# Mutating an antibody Fv against a WYL domain-containing protein

Target, a WYL domain-containing protein from a Chloroflexota bacterium: MPTIRSKADYEYCLLEILRDARGRVSRVQVYRDFERRYYSSVGGEERTGSSHGGTGPPKWQRGLDDAARRLIINRKVYAPDEDSLEIV

Starting Fv: VH: QVQLVQSGAEVKETGESLNISCKVSGNTSKYNAISWVRQMPGNGLEWMGRIDLEDSYTNYRPSFQGHVTISADKSTSTAYLQWRSLKASDTAMYYCARESVKDIGGRLTLTPIKIWGQGTMVTVSS VL: EIVMTQSPLTLPVTPGAPASISCRSSQSVQTSSGKYLLDWYLQKPGQSPQLLIYLVSNRFSGVPDRFSGSGSGTDFTLKISRVEAEDVGVYYCMQNLRTDDFGQGTRLEIK

Computed backbone of the complex, before any changes:
Amino acid sequence: MPTIRSKADYEYCLLEILRDARGRVSRVQVYRDFERRYYSSVGGEERTGSSHGGTGPPKWQRGLDDAARRLIINRKVYAPDEDSLEIV
Amino acid sequence: QVQLVQSGAEVKETGESLNISCKVSGNTSKYNAISWVRQMPGNGLEWMGRIDLEDSYTNYRPSFQGHVTISADKSTSTAYLQWRSLKASDTAMYYCARESVKDIGGRLTLTPIKIWGQGTMVTVSS
Amino acid sequence: EIVMTQSPLTLPVTPGAPASISCRSSQSVQTSSGKYLLDWYLQKPGQSPQLLIYLVSNRFSGVPDRFSGSGSGTDFTLKISRVEAEDVGVYYCMQNLRTDDFGQGTRLEIK
């Protein structure tokens, strides 16, 4: 797996997680599955916190959140409830 | 309050080019898409295509692909519908419609919901 | 692309009477979780379309409760329990699973 850092990288990873889940997946479970499958491929900068000073949630969580929103707009993913995702 | 304001009515001749616009104002959502919808005189609504305002990723209904160009300017939150060469059959009302998704940290939209502009009437005479 | 077929295409109704509009899809509009991505819009004379119902049966904010939606599979229905003069216009079903596809419209008229 090449280094994960681009918008396309996060979209690919998210779609793989959702496709394999065969149903509704919570955001927390998406983060856990991503970490389990892909963390060794996450670039060093993407592992640092997303807030000023490098604190807060890791940047790769923000990358997945942004990917989810783009995929919902483009009809590849939808949100069956406020905290869950599912492949279309 | 979100508003979509479309450019004014156009009276054109066949063979001329045209660019009409749809500006989104009052929007607080980061993730938006704009659809263009055609309504020919006396007829129903036809979805033409959609553009993601964030990265300009564009989907066309196949029957419109190659016949119109949908584009966007992210800095002004404006989408465009463009013809290189108008035909009389392009005479129609053209609506833009905005769909958005809230930040994942907030509530997600279960389905994209369209908010519509006022329409742009395009009349093409031969 | 999914063909959405509405019936009737013209629906004359006496004020106060119920109305029913049918919408049929050429193929499934169902997500993998079983939700149907089927919406209803009203275009009043001289106006832009406005949302009435989303996800088959959910009324949009401000829509009177005399409007209701139902259906499953490929068959969906919009009902108006008591038609009022302000309900005049063209009603469209729409699916947005992949592309956005509108029905041909049903023109509601007061007799």

The starting Fv covers a helical stretch of the target, including D66, R69, I73 and N74, and the loop running from R75 to V88. The heavy chain (HC) takes the helix, the light chain (LC) takes much of the loop, and they meet at R75.

Antibody residues carry HC or LC, and unprefixed residues belong to the target. Numbering is sequential along each chain. Every structure and binding outcome here is computed, with nothing measured. Each variant is built on and compared with the best design so far, the parent sequence.

## 1. HC I104V

HC I104, in CDR-H3, rests against R27 and D65, and its backbone hydrogen-bonds to R27. The variant is probably as good a binder as the parent sequence, which stays. Valine keeps no steady target contact, so those interactions appear dispensable.

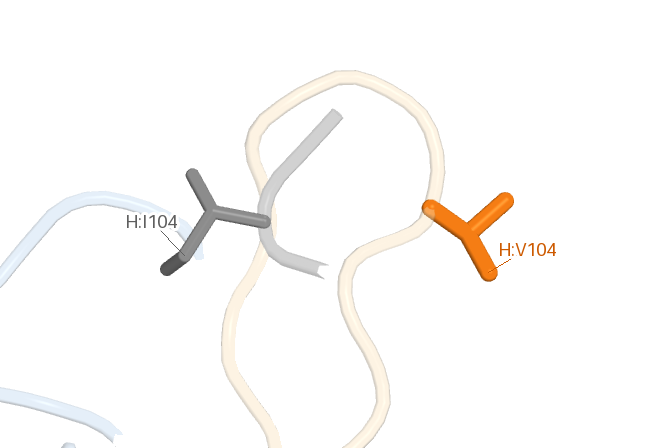
HC I104V, with no target residue near enough to draw; close-ups show old side chains in gray, new ones in orange and target residues in blue. These views use one predicted model apiece and draw its polar contacts as dashes; the description keeps to bonds found in a majority of the models.

## 2. LC R98D

LC R98, in CDR-L3, only grazes R75 and V88. Given this charge reversal, the variant is expected to fall short of the parent sequence. It cannot be placed reliably on the target, so the cause is unclear.

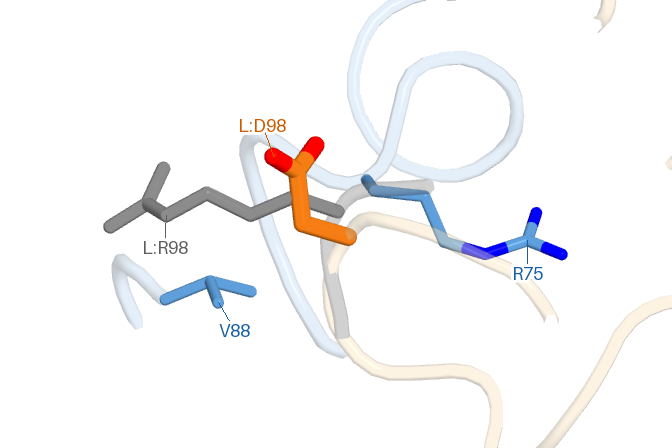
LC R98D with target R75 and V88.

## 3. LC S32L + LC K35N

In CDR-L1, LC S32 hydrogen-bonds to E86 and the backbone of I87, while LC K35 leans on Y78. Predicted binding is judged far better, and both mutations are carried forward.

LC L32 lies against I87 and hydrogen-bonds to E86 through its backbone, while LC N35 hydrogen-bonds to Y78. Added hydrophobic contact and a short polar partner for the tyrosine could both help, but neither mutation is tested alone.

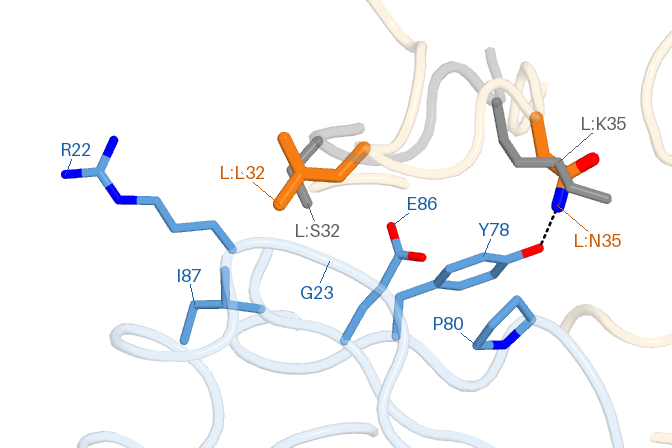
LC S32L + LC K35N with target residues including Y78, E86 and I87.

## 4. HC L108H + LC S33L

HC L108, in CDR-H3, now just brushes E82, while LC S33 hydrogen-bonds to E86 through both backbone and side chain. The pair would seem to leave predicted affinity far lower, and is dropped. No dependable pose emerges. Leucine cannot replace the serine's hydroxyl, but the histidine may also contribute.

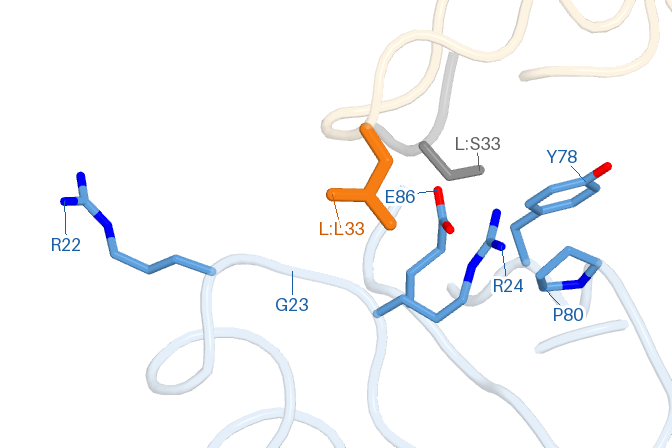
LC S33L with target residues including R24, P80 and E86.

## 5. LC S33R + LC L97V

LC S33 holds E86, and LC L97, in CDR-L3, sits against V88. Modelled recognition of the target is far poorer, so the parent sequence stays.

The pose shifts: LC R33 makes a backbone hydrogen bond to R24 instead of E86, and LC V97 leaves V88 and only skims R75. HC A33 and HC R50 also lose I73. Either mutation could be responsible.

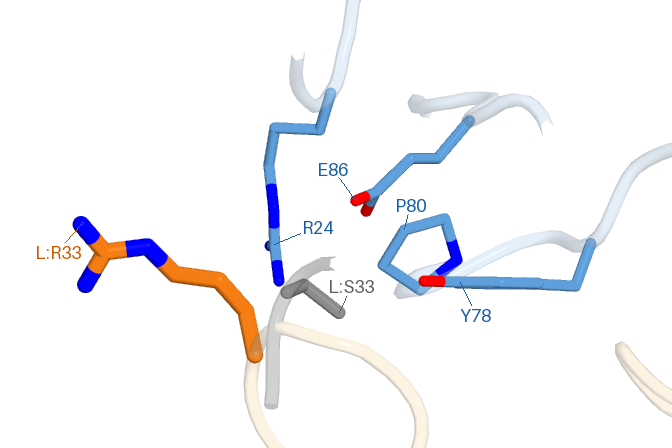
LC S33R with target R24, Y78, P80 and E86.

## 6. HC Y57E

HC Y57, in CDR-H2, contacts R70 and N74 and hydrogen-bonds to the latter. The variant is probably a stronger binder, and becomes the parent sequence.

Glutamate stays against N74 and forms a salt bridge with K76. That pairing plausibly outweighs the lost tyrosine contacts and the like charge of nearby E11.

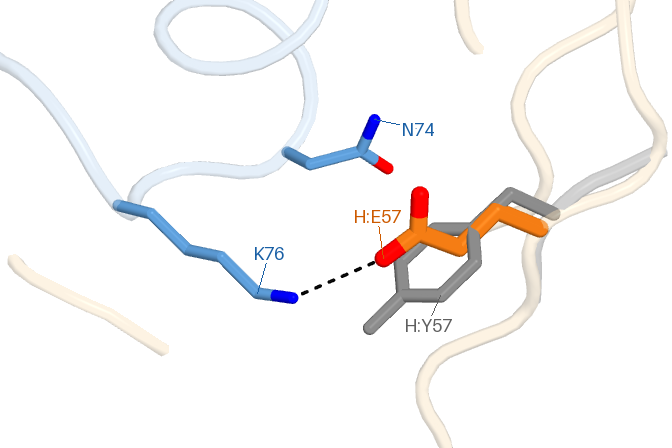
HC Y57E with target N74 and K76.

## 7. LC S33Y

LC S33 now touches P80 as well as hydrogen-bonding to E86. With tyrosine here, the variant is expected to fall far short of the parent sequence, and is discarded.

No trustworthy pose is found, but this time the position is isolated. Together with the leucine and arginine variants, the result suggests a tight spot that needs a small hydrogen-bonding side chain.

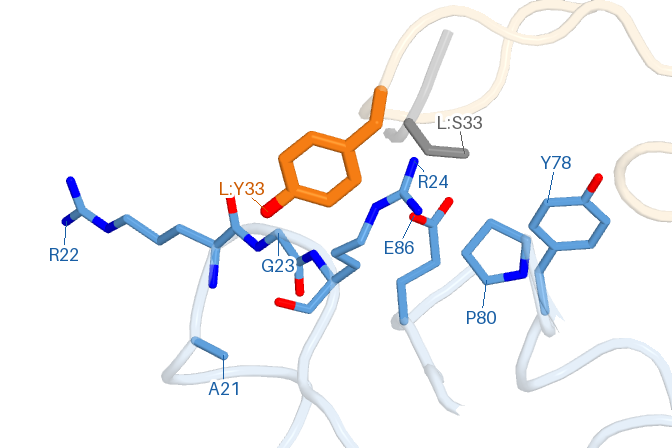
LC S33Y laid onto the earlier pose, with target residues including R24, P80 and E86.

## 8. HC D55E

HC D55, in CDR-H2, hardly reaches K7 and R70. Predicted binding is judged better, and the mutation is kept.

HC E55 forms a salt bridge with K7 and lies against R70. The charge is unchanged, so the extra methylene probably supplies the reach that aspartate lacks. Elsewhere, LC R98 gains a backbone hydrogen bond to R75.

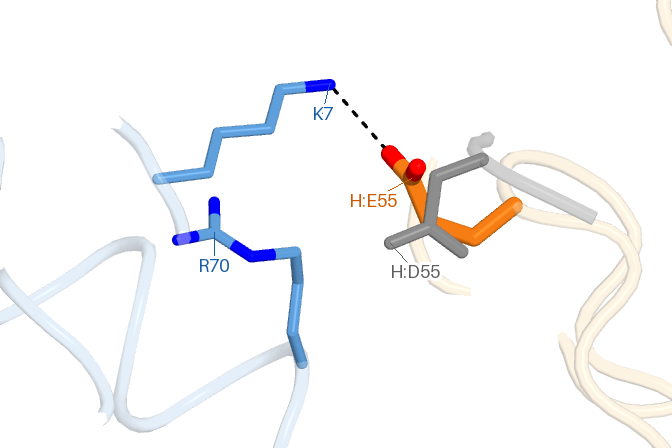
HC D55E with target K7 and R70.

## 9. HC E99Q

HC E99, in CDR-H3, forms a salt bridge with R75. The mutation would seem to leave predicted affinity far lower, and is rejected.

Glutamine makes only slight contact with R75, and HC Y31 loses D66 and R70. Since the two side chains are nearly the same size, the missing charge is the likely cause, particularly with positive HC R50 also close to R75.

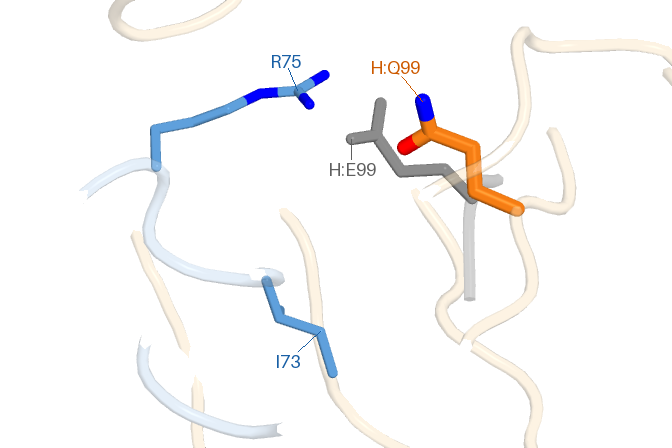
HC E99Q with target I73 and R75.

## 10. HC N32V

HC N32, in CDR-H1, makes glancing contact with I73. Modelled recognition is intact, and the parent sequence stays. Valine gets no better hold on I73, so its hydrophobicity apparently goes unused.

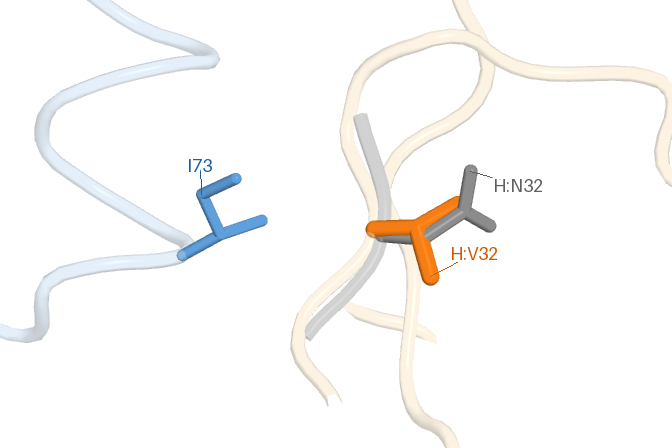
HC N32V with target I73.

## 11. HC L108P + LC L37M

HC L108 now nestles against R27, R69 and L85, and LC L37, in CDR-L1, rests on Y78. The variant is probably a weaker binder, and is dropped.

Methionine keeps the Y78 contact. Proline contacts R69 and I72 and makes a backbone hydrogen bond to R27, but loses L85, while HC Y31 loses D66 and R70. Proline may be reshaping CDR-H3, though this pair alone cannot show that.

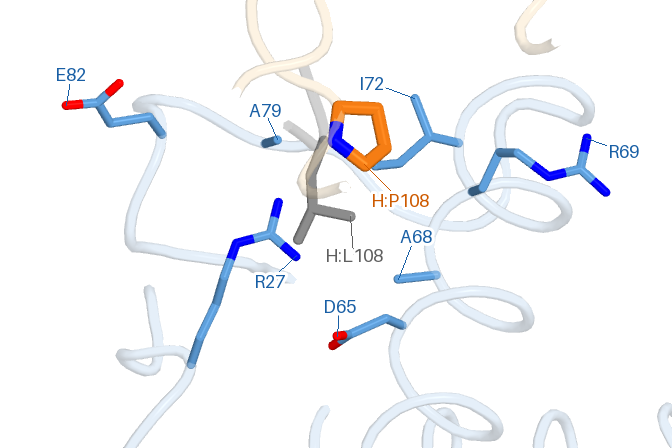
HC L108P with target residues including R27, R69 and I72.

## 12. HC D103N

HC D103, in CDR-H3, began with a salt bridge to R69 but now only brushes it. The variant is expected to bind less well than the parent sequence, which stays.

Asparagine has no steady target contact, and HC T109 loses A79 and D81. The charge may help through longer-range attraction to R69 or by shaping the loop.

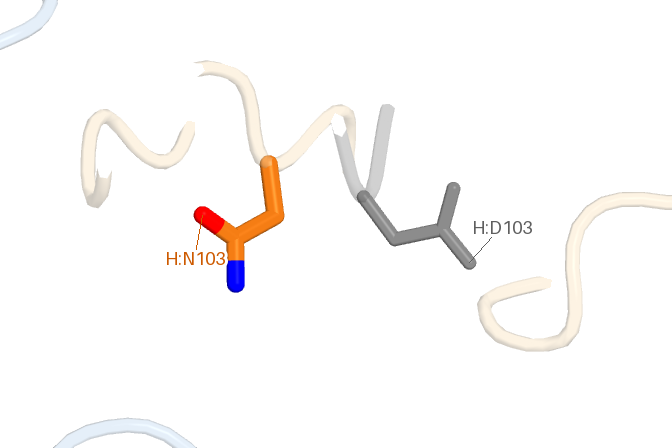
HC D103N, with no target residue near enough to draw.

## 13. LC L37M

Here the leucine beside Y78 is changed alone. Predicted binding is judged equivalent, and the mutation is not adopted. Methionine covers Y78 too, so either hydrophobic side chain seems to serve. That points to HC L108P as the likely problem in variant 11.

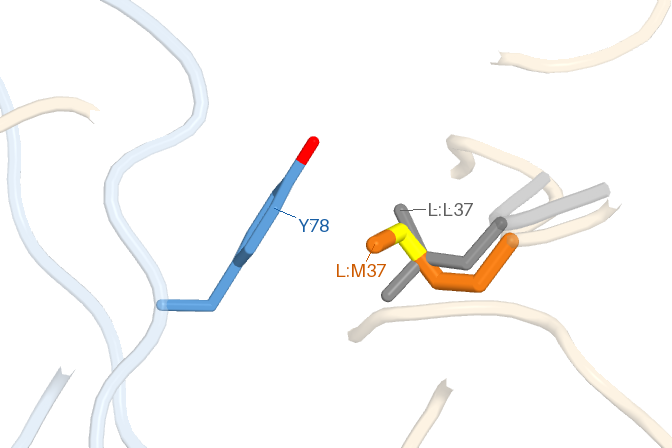
LC L37M with target Y78.

## 14. HC E99Q + HC I104T

HC E99 pairs with R75, while HC I104 no longer has a steady target contact. The combination would seem to leave predicted affinity lower, and is set aside.

HC Q99 hydrogen-bonds to R75 this time, and HC T104 stays off the target. The result fits a hydrogen bond being a poor substitute for the salt bridge, though threonine may also play a part.

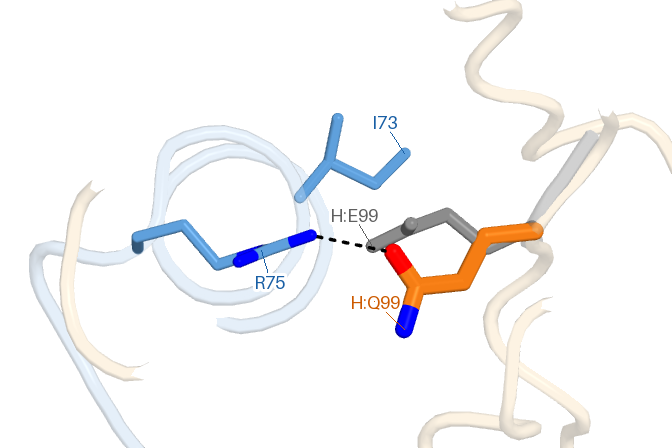
HC E99Q with target I73 and R75.

## 15. HC I104T

HC I104, with no lasting target contact, is now changed alone. Modelled recognition is poorer, so isoleucine stays.

Threonine has no steady contact either, while HC A33 loses I73 and LC R98 loses its hydrogen bond to R75. Valine was tolerated in an earlier parent sequence, so nonpolar character may support the loop, but the contacts do not establish this.

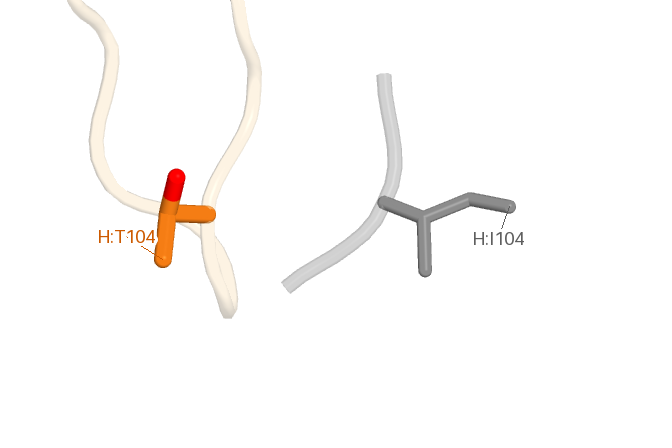
HC I104T, with no target residue near enough to draw.

## 16. HC S29D + HC N32V

In CDR-H1, HC S29 has no steady target contact and HC N32 grazes I73. The variant is probably an equally good binder, and the parent sequence is retained. Aspartate finds no partner and valine again only grazes I73, suggesting that added negative charge does little at this spot.

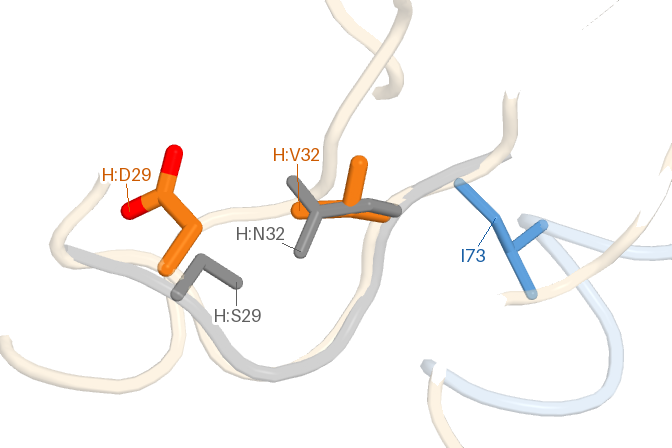
HC S29D + HC N32V with target I73.

## 17. HC K114D

HC K114, in CDR-H3, started near the like charge of R75 but now has no steady target contact. The variant is expected to fall short of the parent sequence, and is not kept.

Aspartate gains no partner, while HC Y31 loses contact with D66 and HC T109 with A79. An indirect effect on CDR-H3 is possible, but the contacts leave the cause open.

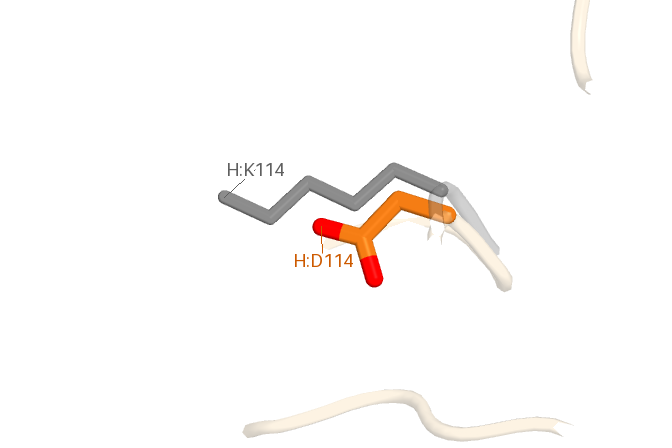
HC K114D, with no target residue near enough to draw.

## What this target wants

The best design is variant 8, which carries LC S32L + LC K35N + HC Y57E + HC D55E and is predicted to bind far better than the starting Fv.

Final sequence: VH: QVQLVQSGAEVKETGESLNISCKVSGNTSKYNAISWVRQMPGNGLEWMGRIDLEESETNYRPSFQGHVTISADKSTSTAYLQWRSLKASDTAMYYCARESVKDIGGRLTLTPIKIWGQGTMVTVSS VL: EIVMTQSPLTLPVTPGAPASISCRSSQSVQTLSGNYLLDWYLQKPGQSPQLLIYLVSNRFSGVPDRFSGSGSGTDFTLKISRVEAEDVGVYYCMQNLRTDDFGQGTRLEIK

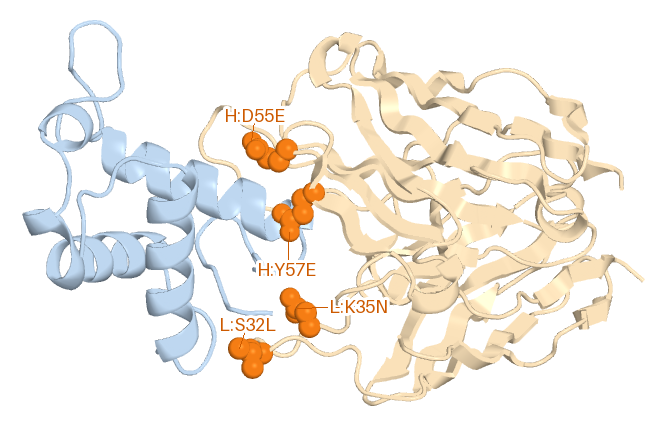
The final complex, with the target pale blue, the Fv pale orange and side chains that differ from the start as orange spheres.

The predictions favor acidic side chains that reach specific basic residues: HC E99 and LC D100 for R75, HC E55 for K7 and HC E57 for K76. Along the helix, HC Y31 holds D66 and R69, while nonpolar HC A33 and HC V101 cover I73. HC L108 is best left as leucine against R27, R69 and L85.

On the target's loop, the models favor small, polar LC S33 at E86, the pairing of hydrophobic LC L32 at I87 with polar LC N35 at Y78, and leucine or methionine at LC 37.

They disfavor bulk at LC 33, neutralizing HC E99 or HC D103, threonine at HC 104, and probably proline at HC 108. Reversing the charge of LC R98 or HC K114 also lowers predicted binding, so extra acids are favored only where they can reach a partner.